Scientist: The target is a bacterial peptidase A2 domain-containing protein.

Target sequence: MPQLEFEYQFNYRPFVLETASQKTLTPPFPVIEIALAHNDLTRTALALIDSGSTFSLFSRELADVLGIEVLQGRVQKLSTLGGPLLAYGHEIDLEITPNLHYKTEVLFSEYPIPRNLLGHNGFLDRVAVALRSKYGLIYLHPEI

Starting minibinder: MKRVRLIEDIIIIYDEENLDNPDDYEYELHFLDKDGEEIDSEDEDDYTIVYTKLTDKNGKVVAKTISTYEVD

The predicted pose of the binder on its target:
């Protein structure tokens, strides 16, 4: 069998979680910087690679700054620890690197969420990912 | 095409137990300059803070986000 080759490499990175009573910096997690584009507007975001999620999920404010009418997307009800969360499906241009970008459907939450997620549909079904948590390394290869 | 890059993203959730009825909350979005002064979105420049706030029906702030952007 041919050896797996991975075109791209990223590092694990921490992110900040805050509640009313505390501010917490997480351990480094497989969080990468990606870009979303819509109608000639482009914004980058940090997102956790999450093999436990069916869909990619981004926060409401990211959609707003991209000029996306969030509530006009196809509604999806998600269960969270804080209760039900409505999210809305929209087609966007996802850019993982300048040389790896494509149109895909993602969900935008109705309200702020603690972290953006890259899930199976439209991300993990388009790329091969290897996580080397001991070394804080992420390898990624296009399969599209 | 100008790329606007996220350089800091802070999310504060004060009371997650009250986020179960979407019709009970008011959502606000504000663009701020580097000095924290509110600007219109068309006046966004090299360094912009996008601030959001979610408020319940009693006027209690239940979530905030602060996203800092820079033009590449």
């Amino acid at each position: 069998m041919p050896q797996l080759e991975f075109e791209y490499q990223f590092n694990y990175r921490p992110f900040v979680l805050e509640t009313a009573s505390q501010k917490t910096l997480t351990p480094p997690f497989p969080v990468i910087e990606i870009a979303l584009a819509h109608n000639d507007l482009t914004r980058t975001a940090l997102a956790l690679i999450d093999s436990g999620s069916t869909f990619s999920l981004f926060s409401r404010e990211l959609a707003d700054v991209l000029g996306i009418e969030v509530l006009q997307g196809r509604v999806q009800k998600l269960s969270t620890l804080g209760g039900p969360l409505l999210a809305y499906g929209h087609e966007i241009d996802l850019e993982i690197t300048p040389n790896l970008h494509y149109k895909t459907e993602v969900l935008f939450s109705e309200y702020p969420i603690p972290r953006n997620l890259l899930g199976h549909n439209g991300f993990l079904d388009r790329v091969a990912v290897a996580l080397r948590s001991k070394y804080g390394l992420i390898y990624l290869h296009p399969e599209i | 095409m100008k790329r606007v890059r996220l350089i800091e993203d802070i999310i504060i959730i004060y009371d997650e137990e009250n986020l179960d009825n979407p019709d009970d909350y008011e959502y606000e979005l504000h663009f701020l300059d580097k000095d924290g002064e509110e600007i219109d979105s068309e006046d966004e420049d090299d360094y912009t803070i996008v601030y959001t706030k979610l408020t319940d029906k009693n006027g209690k702030v239940v979530a905030k986000t602060i996203s800092t952007y820079e033009v590449d």

Colleague: Every structure and binding outcome here comes from computation rather than experiment.

Scientist: Quick sanity check on the binder mutation L6V: gain, loss, or wash?

Colleague: A predicted loss. L6, in the binder's first strand, makes a backbone hydrogen bond to target T44. The valine variant has no reliable bound pose, so the cause is unclear.

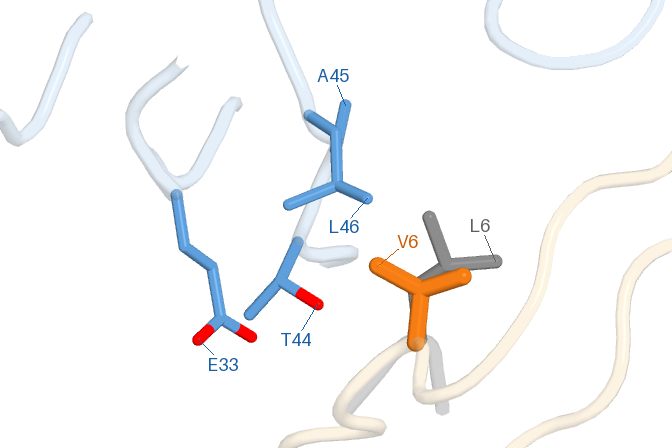
L6V near target T44 and A45, with the old side chain gray, the new one orange and target residues blue. Dashes in these pictures mark polar contacts in a single prediction; the description keeps to bonds found in a majority of the models.

Scientist: Claim: L29K binds better than the parent, our best design so far. Agree or disagree?

Colleague: Disagree; it's predicted to bind worse. L29, in the binder's second strand, rests against target D64. Lysine could in principle pair with that acid, but the variant can't be placed confidently. Leucine's nonpolar packing may matter more.

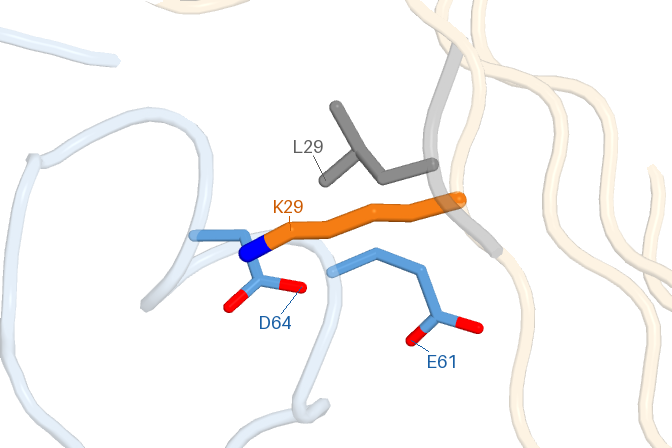
L29K beside target E61 and D64.

Scientist: How's binding affected by I11E?

Colleague: Negatively, in the prediction. The binder's first-strand I11 lies against target I113 and P114. No dependable pose emerges with glutamate, plausibly because burying a charge against nonpolar residues is costly.

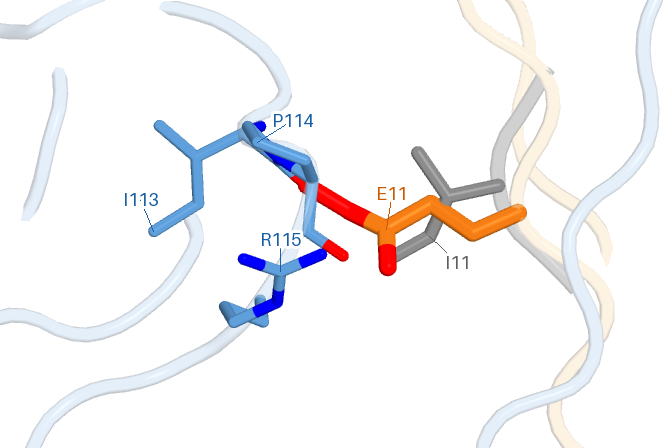
I11E near target I113, P114 and R115.

Scientist: Is D20L a gain, a loss, or a wash?

Colleague: A predicted gain. In the binder's helix, D20 only grazes target P84, whereas leucine packs against it, probably a better match for proline's nonpolar ring. Binder K2 also gains a backbone hydrogen bond with target T42. This becomes the parent.

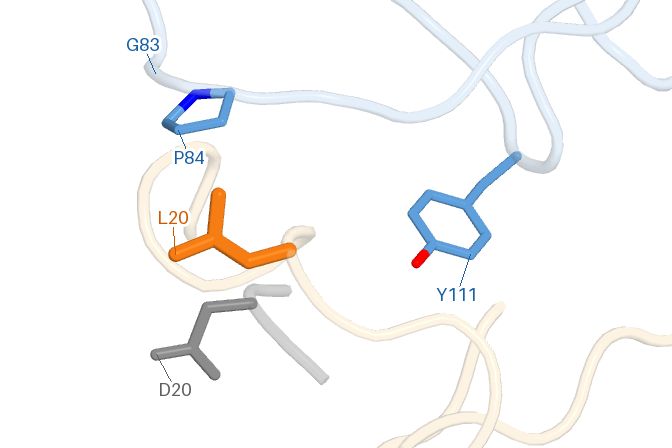
D20L near target G83, P84 and Y111.

Scientist: Claim: L6V improves this new parent. Agree or disagree?

Colleague: Disagree; predicted binding is far worse. Here binder L6 touches target A45 besides bonding to T44. Shorter, beta-branched valine may fit differently, but its pose is too uncertain to tell.

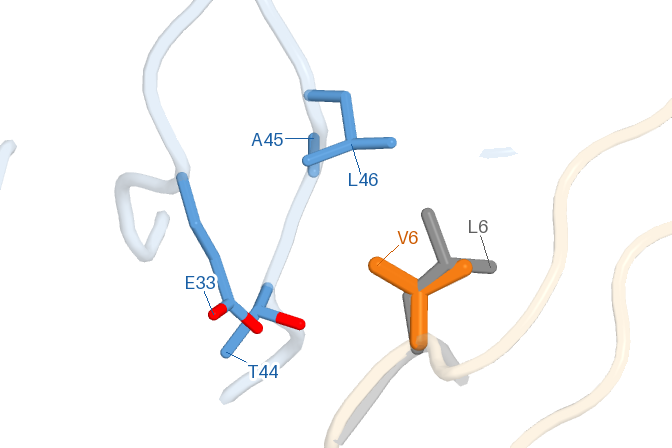
L6V beside target T44, A45 and L46.

Scientist: How's binding affected by V4N with V50W?

Colleague: Very negatively, as modelled. Binder V4 pairs its backbone with target T42 and T44 and leans on R43, while binder V50, in the third strand, meets target V65. Asparagine may weaken the strand, and tryptophan may crowd the interface. There's no trustworthy pose, and this step can't separate them.

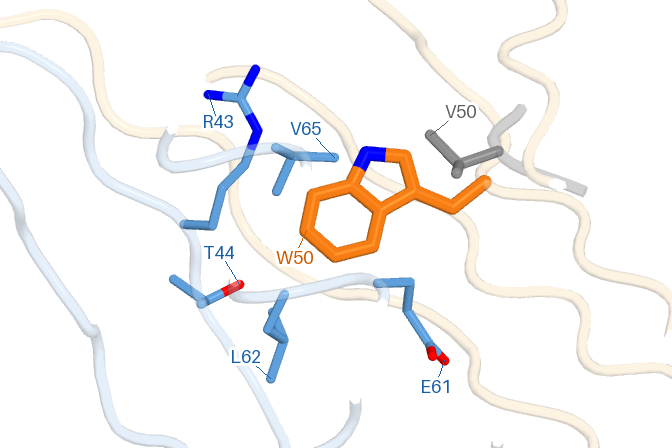
V50W near target E61, L62 and V65.

Scientist: Quick check on R3K: gain, loss, or wash?

Colleague: A computed loss. The binder's first-strand R3 touches target T42 and forms a salt bridge with E95. Lysine keeps the charge but yields no convincing pose, suggesting that arginine's reach or broader hydrogen bonding matters.

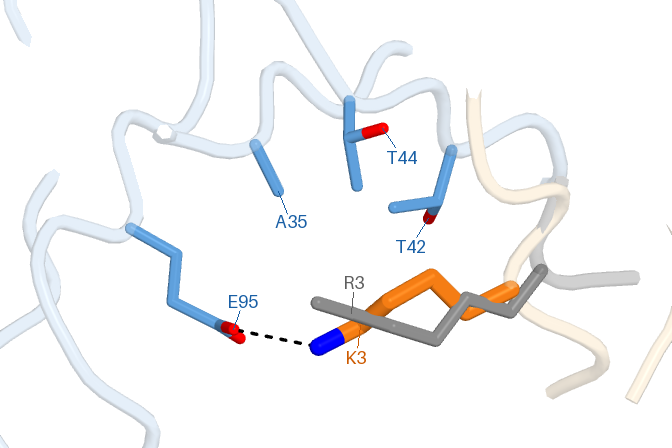
R3K near target T42 and E95.

Scientist: Claim: L54N is a better binder than the parent. Agree?

Colleague: No, it's expected to bind worse. L54, in the binder's third strand, sits against target Y111. Polar asparagine probably suits that aromatic ring less, though the variant's placement is uncertain.

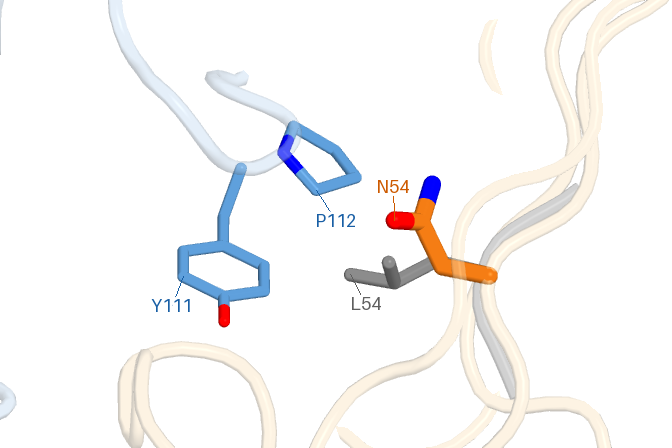
L54N beside target Y111 and P112.

Scientist: What do R3W and Y25F together do to binding?

Colleague: They weaken it sharply, by prediction. Tryptophan can't reproduce binder R3's salt bridge to target E95, and phenylalanine removes the hydroxyl from binder Y25, a loop residue against target Y111. Either could be responsible, and no reliable pose shows what happens.

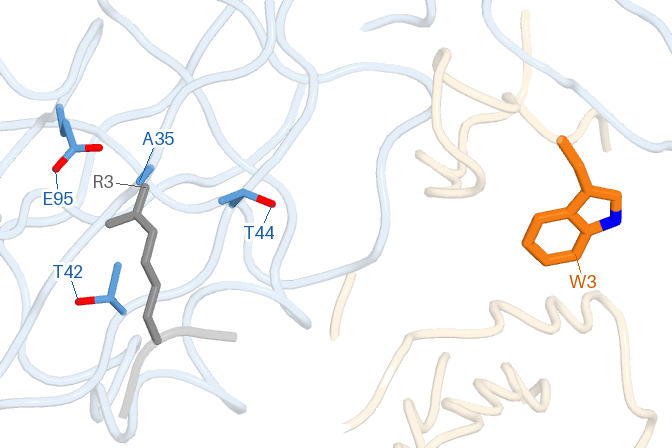
R3W, with the variant laid onto the earlier design's pose, near target T42 and E95.

Scientist: D9E plus S67N: gain, loss, or wash?

Colleague: A predicted gain. The binder's first-strand D9 sits near target E61, another negative charge, while its replacement just brushes target L46 and N116. In the binder's fourth strand, S67 has no stable contact, but N67 touches and hydrogen bonds to target E61. Less repulsion and the new bond may both help, though neither mutation is tested alone. Both carry forward.

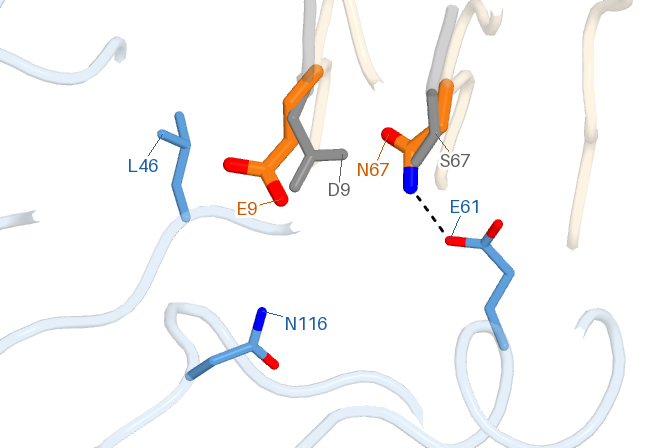
D9E and S67N with target L46, E61 and N116.

Scientist: Claim: E44F beats that parent. Agree or disagree?

Colleague: Disagree; modelled binding is worse. Binder E44, in a loop, forms a salt bridge with target R43. Phenylalanine lies against target R43 and V65 instead, which apparently doesn't make up for the lost charge pair.

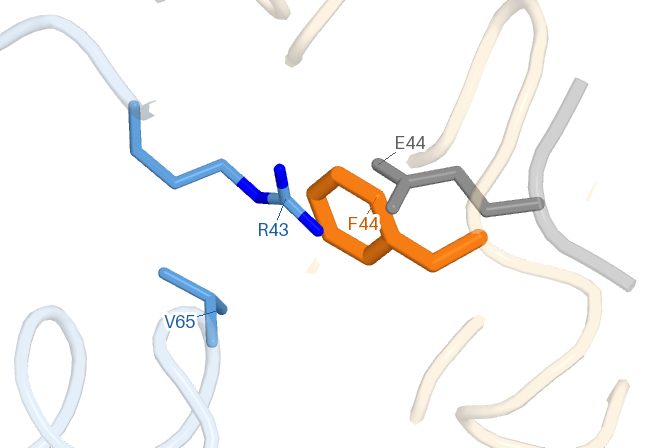
E44F beside target R43 and V65.

Scientist: How's binding affected by L29I?

Colleague: It isn't, really, in the prediction. Binder L29 touches target E61 and D64, and isoleucine keeps only D64, while binder Y69 picks up contact with target E61. A similar nonpolar side chain seems tolerated, but the parent stays.

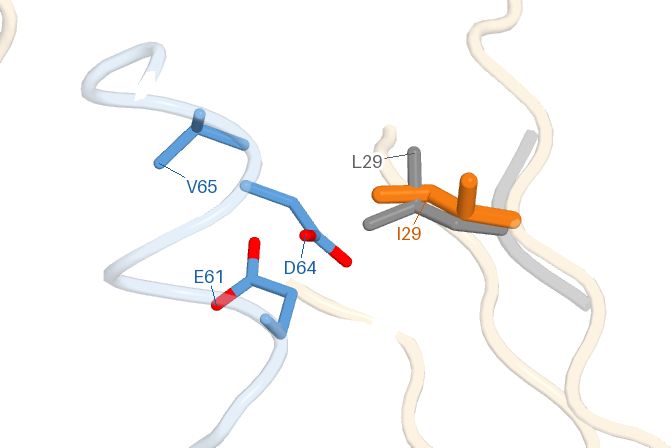
L29I near target E61, D64 and V65.

Scientist: Sanity check on L20A with E44D: gain, loss, or wash?

Colleague: A large predicted loss. Binder A20 still touches target P84, though with a smaller side chain. Binder D44 loses the salt bridge to target R43, presumably for lack of reach. Either shortening could contribute.

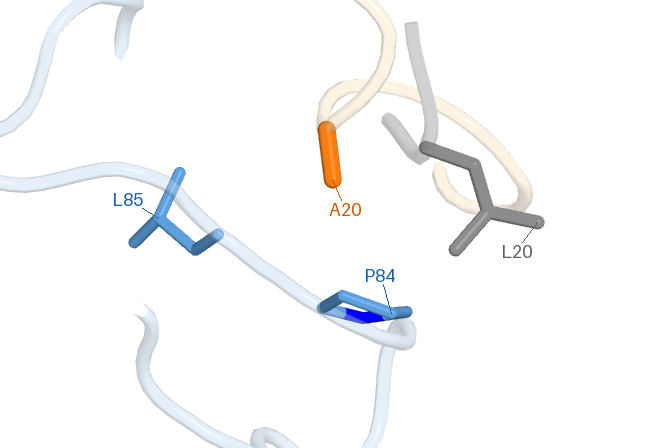
L20A beside target P84 and L85.

Scientist: Claim: L6V improves the current parent. Agree or disagree?

Colleague: Disagree; it's predicted to bind far worse. Binder V6 keeps the backbone hydrogen bond to target T44 and adds packing against T44 and A45, so the contacts don't explain the drop.

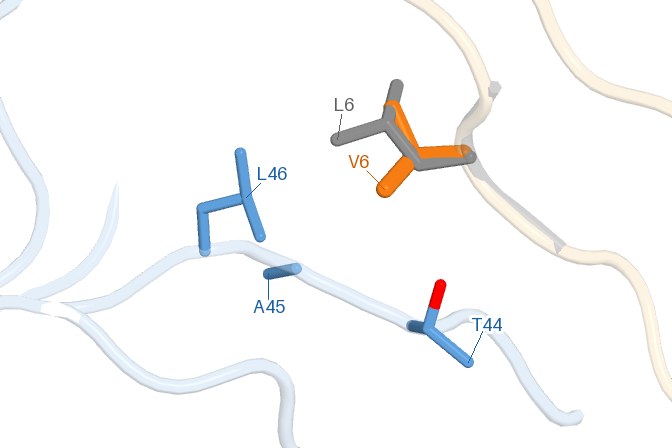
L6V with target T44, A45 and L46.

Scientist: How's binding affected by I11F?

Colleague: Positively, as computed. In this parent, binder I11 touches only target P114. Phenylalanine spans target P112, I113 and P114, so its ring plausibly covers this nonpolar loop better. Some contacts elsewhere disappear, but binder R5 gains a salt bridge with target E33, and binder I13 a backbone hydrogen bond with target A20. The mutation is kept.

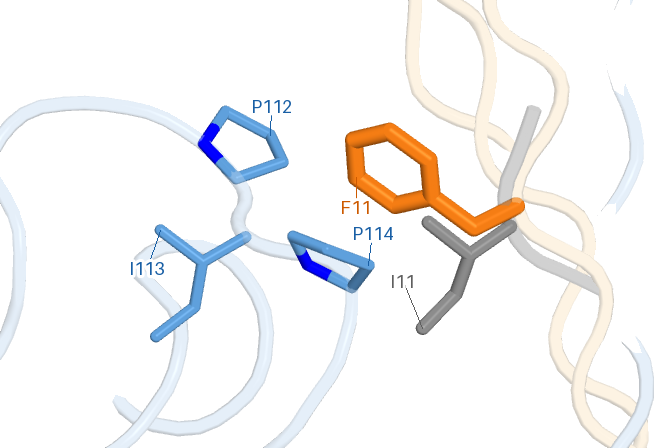
I11F against target P112, I113 and P114.

Scientist: L19Y with S41L: gain, loss, or wash?

Colleague: A large modelled loss. Neither L19 in the binder's helix nor S41 in its loop holds a steady target contact. Tyrosine adds a hydrogen bond to target P112's backbone, and leucine reaches target V65. Binder L29 loses touch with target E61, but that hardly explains so big a decline.

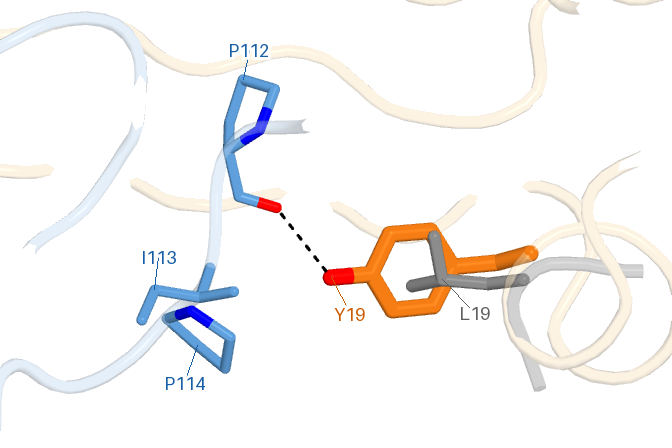
L19Y near target P112, I113 and P114.

Scientist: Claim: Y25L binds better than the parent. Agree or disagree?

Colleague: Disagree; it's predicted to bind worse. Both residues touch target Y111 and make a backbone hydrogen bond to it, though an aromatic ring may fit better. Elsewhere, binder K2 loses its backbone bonds to target D40 and T42, which may also contribute.

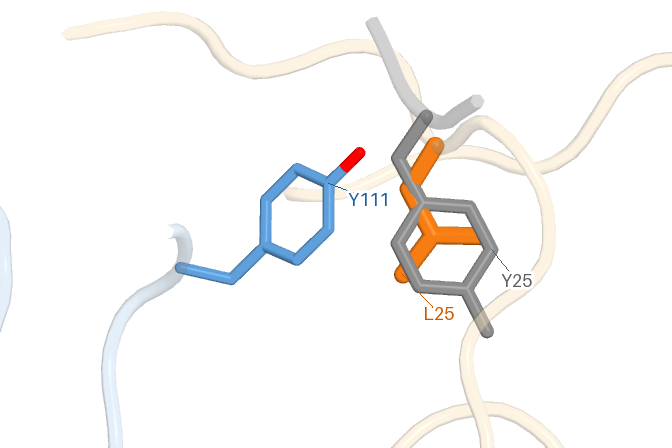
Y25L beside target Y111.

Scientist: Which design is best overall?

Colleague: The one carrying D9E, I11F, D20L and S67N. Its interface is confidently modelled, and its predicted binding is far better than the starting design's.

Final sequence: MKRVRLIEEIFIIYDEENLLNPDDYEYELHFLDKDGEEIDSEDEDDYTIVYTKLTDKNGKVVAKTINTYEVD

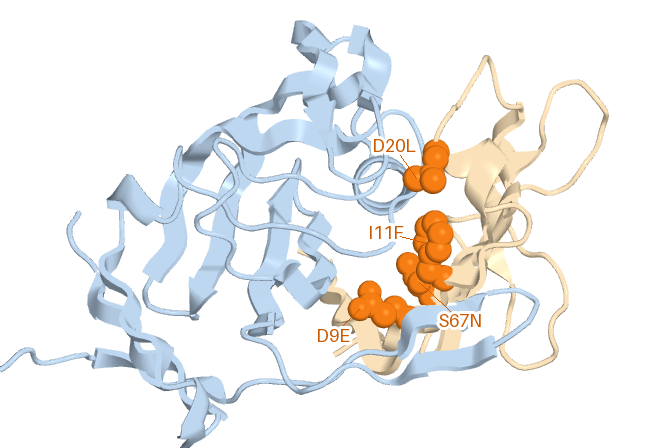
The final complex, with the target pale blue, the binder pale orange and side chains that differ from the start as orange spheres.

Scientist: So what does this target want from a binder?

Colleague: The predictions favor a first strand that bonds to the target through its backbone: binder K2, V4 and L6 along target D40, T42 and T44, and binder I13 with target E18 and A20.

Around that, they favor nonpolar or aromatic side chains against the target's loops. Binder F11 covers target P112 to P114, binder Y25 and L54 meet target Y111, and binder L20 lies by the target's G82 to P84 stretch. At binder position 29, leucine or isoleucine suits the helix around target D64.

Polar residues seem to need both the reach and the chemistry for a particular partner: binder R3 for target E95, binder E44 for target R43, and binder N67 for target E61, although N67 is only tested alongside D9E.

The predictions argue against valine at binder position 6, glutamate at 11, lysine at 3 or 29, leucine at 25, asparagine at 54, and trading the salt bridge at 44 for packing. Extra contacts alone don't guarantee better predicted binding.